# Reshaping a minibinder against a DUF6455 family protein

Our target was a DUF6455 family protein from Paracoccaceae, or possibly one domain of it. The site was largely helical, with leucine, valine and alanine side chains lying among several acidic residues and an arginine.

Target sequence: MIGLTRLDRHATLVGRMAETTGIDMADALVTGRLSGPSLRGAVLRCCGCDKAEACQGWLDAQERGRQERQAGAAPATAPDYCRNRDLMARLRP

Starting binder, 64 residues: QDKEFNRKLAFILFRHAVKMIQKYAKRNGLSKEEYIEEIARVGASIFPDEDIDYYYYLILLALQ

This is the structural model for those sequences.
Amino acid sequence: MIGLTRLDRHATLVGRMAETTGIDMADALVTGRLSGPSLRGAVLRCCGCDKAEACQGWLDAQERGRQERQAGAAPATAPDYCRNRDLMARLRP
Amino acid sequence: QDKEFNRKLAFILFRHAVKMIQKYAKRNGLSKEEYIEEIARVGASIFPDEDIDYYYYLILLALQ
Repeated sequence: MIGLTRLDRHATLVGRMAETTGIDMADALVTGRLSGPSLRGAVLRCCGCDKAEACQGWLDAQERGRQERQAGAAPATAPDYCRNRDLMARLRP
Repeated sequence: QDKEFNRKLAFILFRHAVKMIQKYAKRNGLSKEEYIEEIARVGASIFPDEDIDYYYYLILLALQ
């Protein structure tokens, strides 16, 4: 059974991946570029991923590197294992 | 159709969406009315029509 904790964890990971890859998910939601069904699909795809720990480690490292680099550095690209990498690419400005 | 699972998922999605839109609203200086309108529109996209009354109830709670 997929519990609320697992759904919440992966919704958080989707949000962190978007932020790290330069996606403004709030703007995408407000402008209709990201629909509720698309957000649902993103979270379910993430729940099917077996790489949650690798994903969290990668996100942590990217956040550290971003803090150490100056403003204006290019956003990272989602790792190849991320099942939402195509969505993130489509949502990029 | 697993109606209970779909409600739990929609609730999780909505909670995360509210947090994102709240940050967006602060960043962009949205009025309370503009913020409520965006929350309502996004929530309607997340919740199926059959759960729309429950979704409006959640909006009222979120405004407390």

Every structure and binding outcome here was predicted by computation, and none was measured in an assay.

Let's get our bearings. Along the binder's first helix, Phe5, Leu9, Ile12 and Leu13 covered a patch around target Leu4, Leu7, Val43 and Leu44, while Met20 and Tyr24 lay near target Ala26. The second helix reached target Leu29, Val30 and Gly36. Each variant was built on, and compared with, the best design so far, which we'll call the reference.

## Phe5→Arg

This substitution gave a predicted loss. In the first helix, Phe5 had rested against target Leu7, whereas arginine found no steady partner. Nearby, binder Asn6 lost its hydrogen bond to target Arg40, and contacts with target Leu39 and Leu44 disappeared. A charged side chain probably suited this nonpolar spot poorly, and the starting design remained the reference.

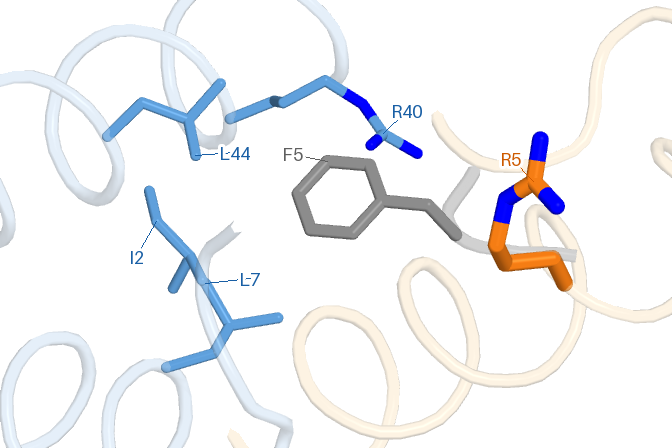
Phe5→Arg, with the old side chain in gray, the new one in orange, and target Ile2, Leu7, Arg40 and Leu44 in blue. Only one of the repeated predictions is pictured each time, with dashes for its possible hydrogen bonds; some don't hold up in repeat predictions, and the text doesn't count them.

## Leu9→Phe

One helical turn along, Leu9→Phe gave a predicted gain. Leucine had touched target Leu7, Arg40 and Leu44; phenylalanine kept these and added Val43, while binder Phe5 now reached target Leu4. The larger ring plausibly filled the hydrophobic patch more completely. This variant became the reference.

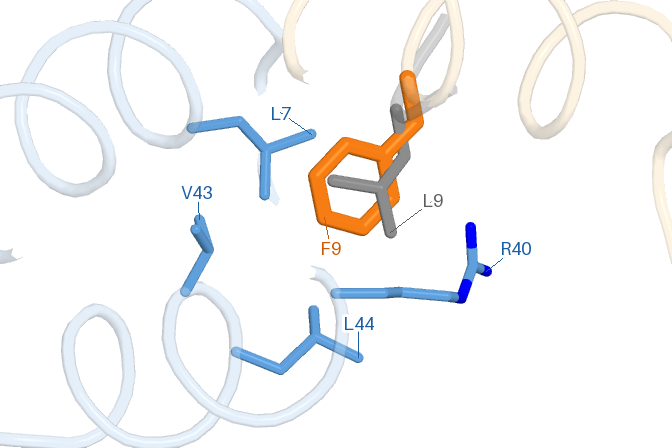
Leu9→Phe among target Leu7, Arg40, Val43 and Leu44.

## Lys8→Arg, Ala17→Gln and Ser45→Pro

Together, these were predicted to be severely damaging. Arg8 met target Leu4 as lysine had, and Gln17 reached target Leu39, where alanine had only grazed Leu29. In the second helix, Pro45 gave up serine's hydrogen bond to the target Gly36 backbone. Binder Ile46 gained contact with that glycine, and Glu38 left target Val30. Proline may have distorted the helix, though its effect was not isolated. None of the three was kept.

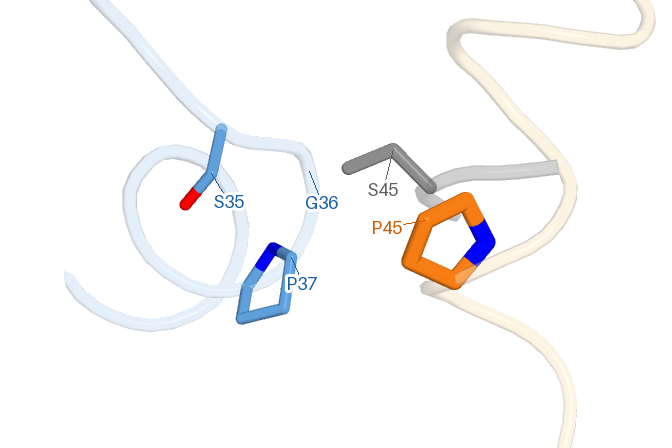
Ser45→Pro beside target Ser35, Gly36 and Pro37.

## Ala17→Leu

With Ala17→Leu, the modelled interface deteriorated. Leucine, like alanine, only brushed target Leu29. Elsewhere, contacts formed with target Asp27 and Gly36, but binder Phe5 lost target Leu4 and binder Leu13 lost target Leu39. The added bulk may have shifted the first helix, and alanine stayed.

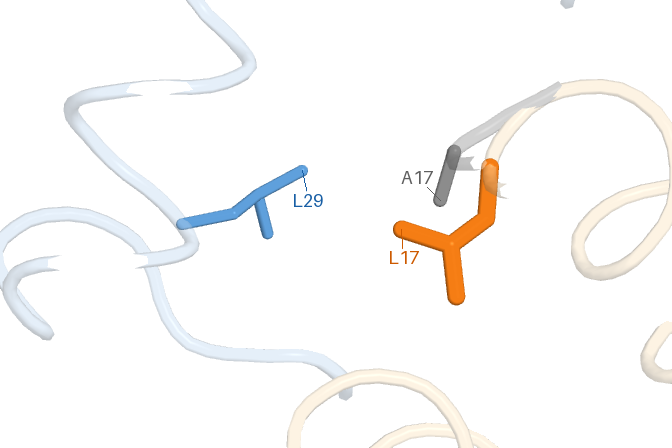
Ala17→Leu near target Leu29.

## Ser45→Asp

This substitution was predicted to be neutral. Aspartate preserved serine's hydrogen bond to the target Gly36 backbone and added contact with target Ser35. Either short polar side chain apparently served here, and the reference did not change.

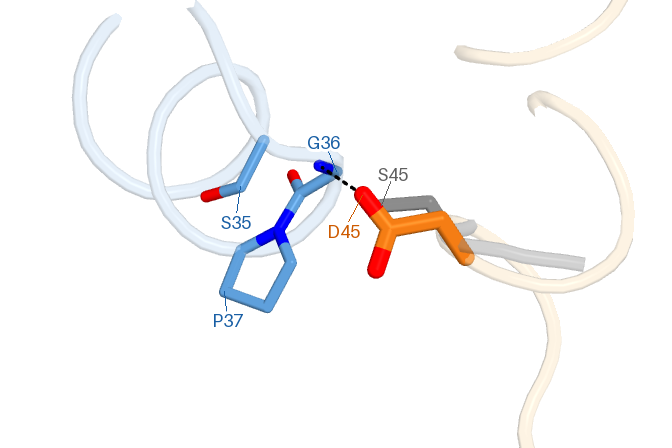
Ser45→Asp with target Ser35, Gly36 and Pro37.

## Leu13→Tyr, Met20→Phe and Glu38→Arg

This combination brought a large predicted loss and was discarded. Leu13 had nestled against target Leu39, Arg40 and Val43, Met20 against target Met25 and Ala26, and Glu38 against target Val30. The variant could not be placed reliably on the target, so we had no new contacts to inspect. Crowding by the aromatic rings was one possible cause, and the charge reversal another.

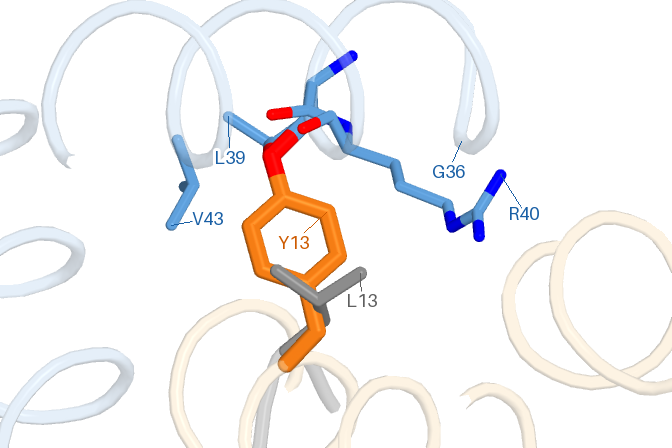
Leu13→Tyr with target Gly36, Leu39, Arg40 and Val43.

## Asn6→Gln, His16→Tyr and Ser45→Asn

These substitutions were expected to reduce affinity sharply. Gln6 and Asn45 retained the hydrogen bonds to target Arg40 and Gly36, respectively. His16, however, had hydrogen-bonded to target Asp8 and lain against target Ala11 and Thr12, and tyrosine kept only the Ala11 contact. That made position 16 the likeliest cause, although it was never changed alone. The reference stood.

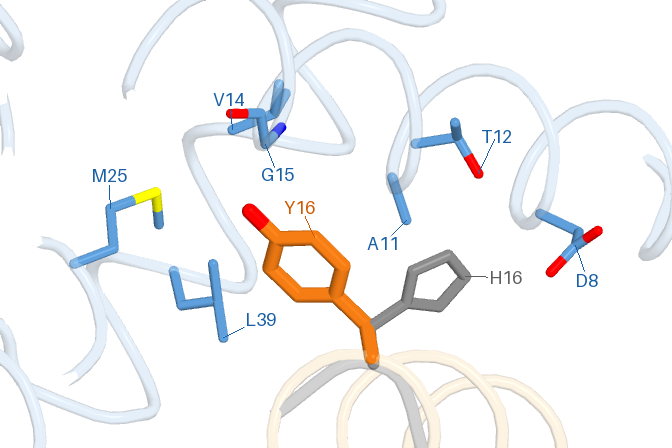
His16→Tyr with target residues including Asp8, Ala11 and Thr12.

## Asn6→Ser, Phe9→Met and Ser45→Pro

Here the modelled interface deteriorated greatly. Ser6 lacked asparagine's hydrogen bond to target Arg40, and Met9 held only target Leu7, surrendering Arg40, Val43 and Leu44. Pro45 again lost the bond to target Gly36, and binder Phe5 and Leu13 also shed contacts. Any of these changes could have contributed, and the variant was dropped.

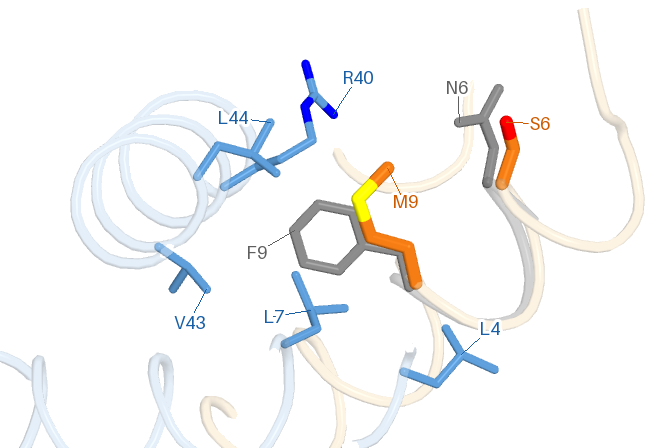
Phe9→Met and Asn6→Ser with target Leu4, Leu7, Arg40, Val43 and Leu44.

## Ala10→Ser

Serine at position 10 was predicted to be tolerated, with no clear advantage. Alanine had made no steady contact; the new hydroxyl hydrogen-bonded to target Arg40, and binder Tyr24 gained a bond to target Asp27. Such bonds may only have repaid the cost of displacing water. The reference kept alanine.

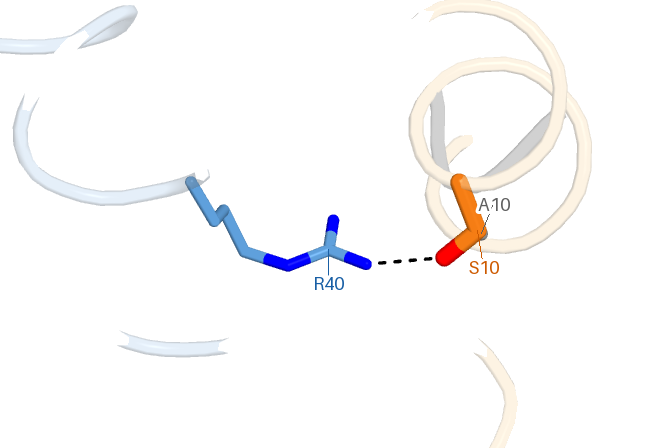
Ala10→Ser next to target Arg40.

## Phe5→Asp, Asn6→Phe and Leu13→Glu

These first-helix substitutions were predicted to be strongly deleterious. Phe5 had covered target Leu4 and Leu7, Asn6 had bonded to target Arg40, and Leu13 had sat against target Leu39, Arg40 and Val43. No dependable arrangement of the complex emerged. Burying carboxylates against nonpolar side chains would probably be costly, but we could not separate the three effects. The reference was unchanged.

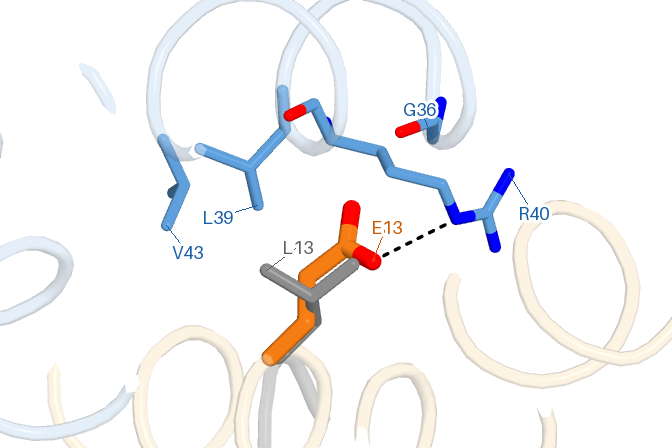
Leu13→Glu with target Gly36, Leu39, Arg40 and Val43.

## Ala10→Ser, Tyr24→Arg and Ser45→Asp

This trio was expected to enhance affinity. Tyr24 had leaned on target Ala26 and Asp27; arginine did the same and added a salt bridge to Asp27. Ser10 bonded to target Arg40, while Asp45 touched target Ser35 and held the bond to Gly36. Binder Ile21 and Val42 also gained contacts with target Ala26 and Val30, respectively.

Recall that Ser10 and Asp45 had each been predicted to be neutral alone. That pointed to Arg24 and its complementary charge, although the three may have cooperated. All were carried forward, alongside Phe9, in the new reference.

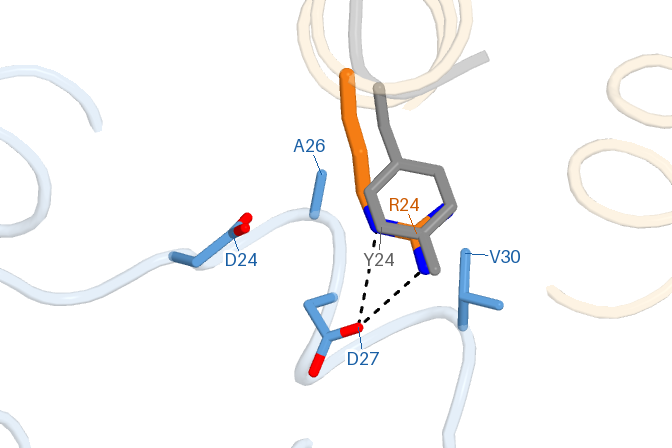
Tyr24→Arg with target Asp24, Ala26, Asp27 and Val30.

## Phe5→Tyr, Ile21→Phe and Asp45→Val

The result was a predicted loss. Tyr5 kept target Leu4 and Leu7, reached Met1 and Ile2, and hydrogen-bonded to the Ile2 backbone. Phe21, like isoleucine, met target Ala26 and Val30. Val45 still touched target Ser35 but lost the bond to Gly36. Elsewhere, binder Arg24 gained a salt bridge to target Asp24, and binder Val42 left target Val30. The losses along the second helix may have outweighed the additions, and we kept the reference.

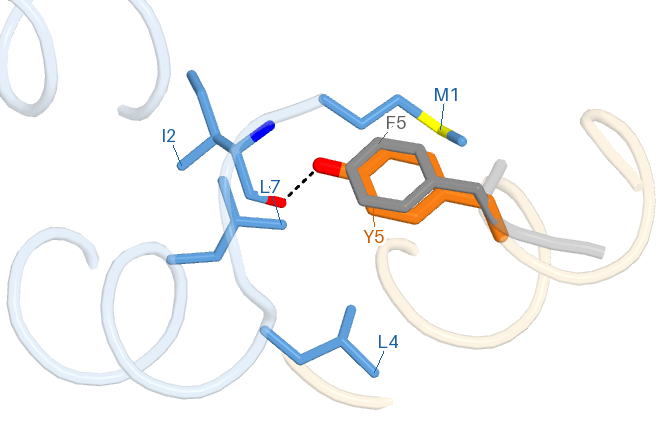
Phe5→Tyr with target Met1, Ile2, Leu4 and Leu7.

## Leu13→Met, Ala17→Gly and Arg41→Trp

This variant was expected to reduce affinity. Met13 retained leucine's contacts with target Leu39 and Arg40 but missed Val43, and Gly17 remained at the fringe of target Leu29. In the second helix, Trp41 lay against target Val30 and Gly32, where arginine had only skimmed Val30. Looser packing at position 13 or glycine's weak helix preference could have been responsible. None was retained.

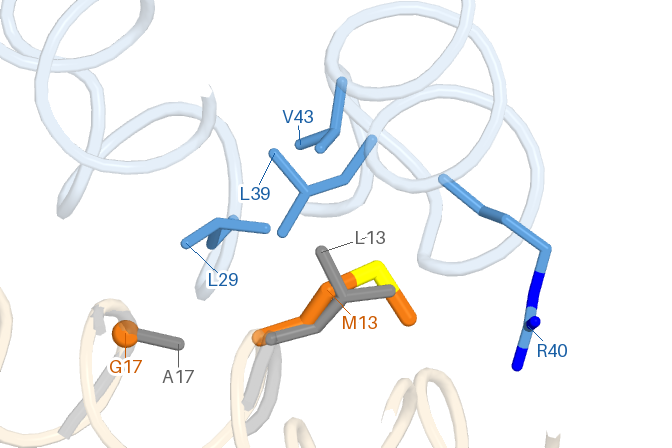
Leu13→Met and Ala17→Gly with target Leu29, Leu39, Arg40 and Val43.

## Arg15→Ser, Lys23→Arg and Arg41→Lys

These were predicted to be neutral together. In the first helix, Arg15 and Lys23 had formed salt bridges with target Asp8 and Glu19, respectively, and neither replacement made a lasting contact. Lys41 gained a hydrogen bond to the target Val30 backbone. Either the bridges contributed little or the new bond compensated, and the reference stood.

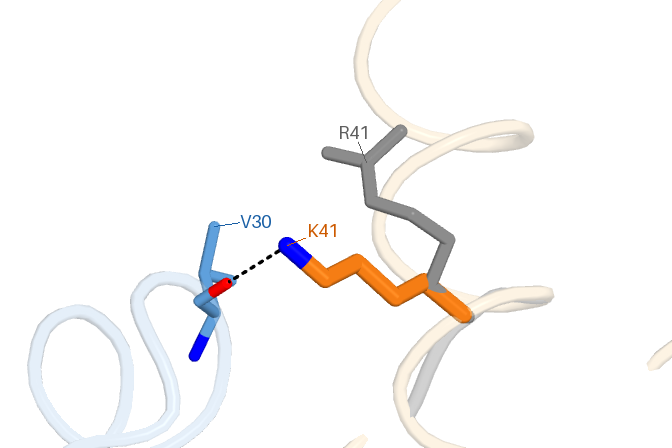
Arg41→Lys beside target Val30.

## Glu33→Lys

Reversing this charge was expected to leave affinity about the same. Neither side chain at this second-helix position steadily touched the target, which probably explained the indifference. Glutamate stayed.

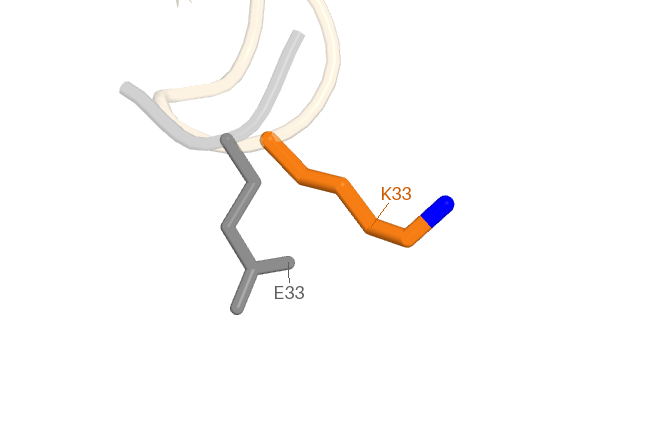
Glu33→Lys, with no target residue close enough to be drawn.

## Asn6→Gln, Arg24→Ser and Asp45→Leu

A large predicted loss followed. Gln6 hydrogen-bonded to target Arg40, which asparagine by now only grazed. But Ser24 lost arginine's packing on target Ala26 and Asp27, along with the salt bridge, and Leu45 gave up target Ser35 and the bond to Gly36. Binder Ile21 also came away from target Ala26 and Val30. Positions 24 and 45 were both plausible causes, and the variant was set aside.

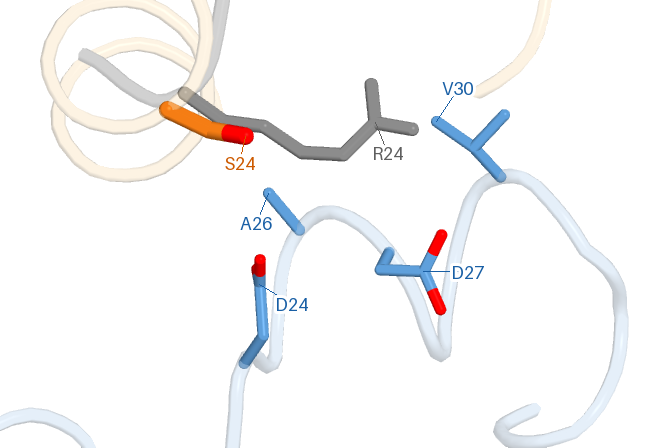
Arg24→Ser with target Asp24, Ala26, Asp27 and Val30.

## Arg15→Phe

Phenylalanine here was predicted to be tolerated, with no clear change. The salt bridge to target Asp8 vanished, and the ring found no partner. We had now seen that bridge removed twice at little apparent cost, suggesting it was dispensable. The reference kept arginine.

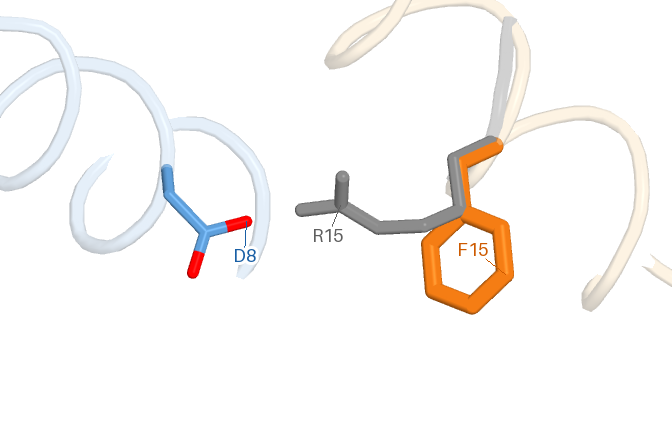
Arg15→Phe near target Asp8.

## The final design and what the predictions favored

The best design overall carried Leu9→Phe, Ala10→Ser, Tyr24→Arg and Ser45→Asp. It showed a predicted gain over the start, with a confidently modelled interface.

Final binder: QDKEFNRKFSFILFRHAVKMIQKRAKRNGLSKEEYIEEIARVGADIFPDEDIDYYYYLILLALQ

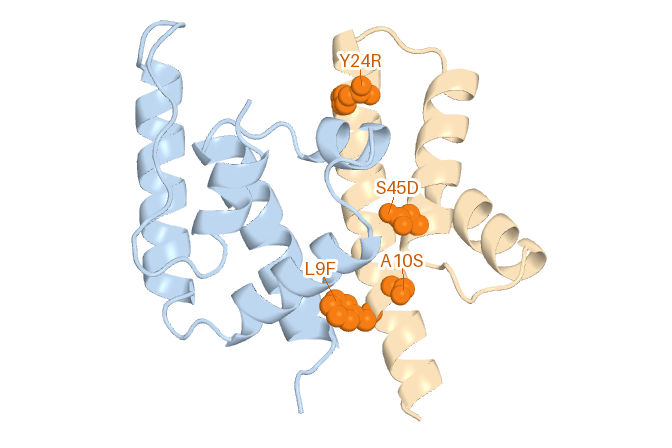
The final complex, with the target in pale blue, the binder in pale orange, and side chains that differ from the start as orange spheres.

So what did this target want? The predictions favored a nonpolar stripe of binder Phe5, Phe9, Ile12 and Leu13 over the target's leucines and Val43, with the clearest single gain coming from the ring at position 9. Around it, they favored alanine at 17 and, on the evidence of combined substitutions, His16 bonded to target Asp8, Arg24 paired with target Asp27, and serine or aspartate at 45 reaching the target Gly36 backbone. Binder positions 10, 15 and 33 tolerated the changes tried.

The predictions argued against charge in the nonpolar stripe and bulk at 17. Less directly, they also argued against replacing binder Leu13 or His16, shortening Arg24, or putting proline or another nonpolar side chain at 45.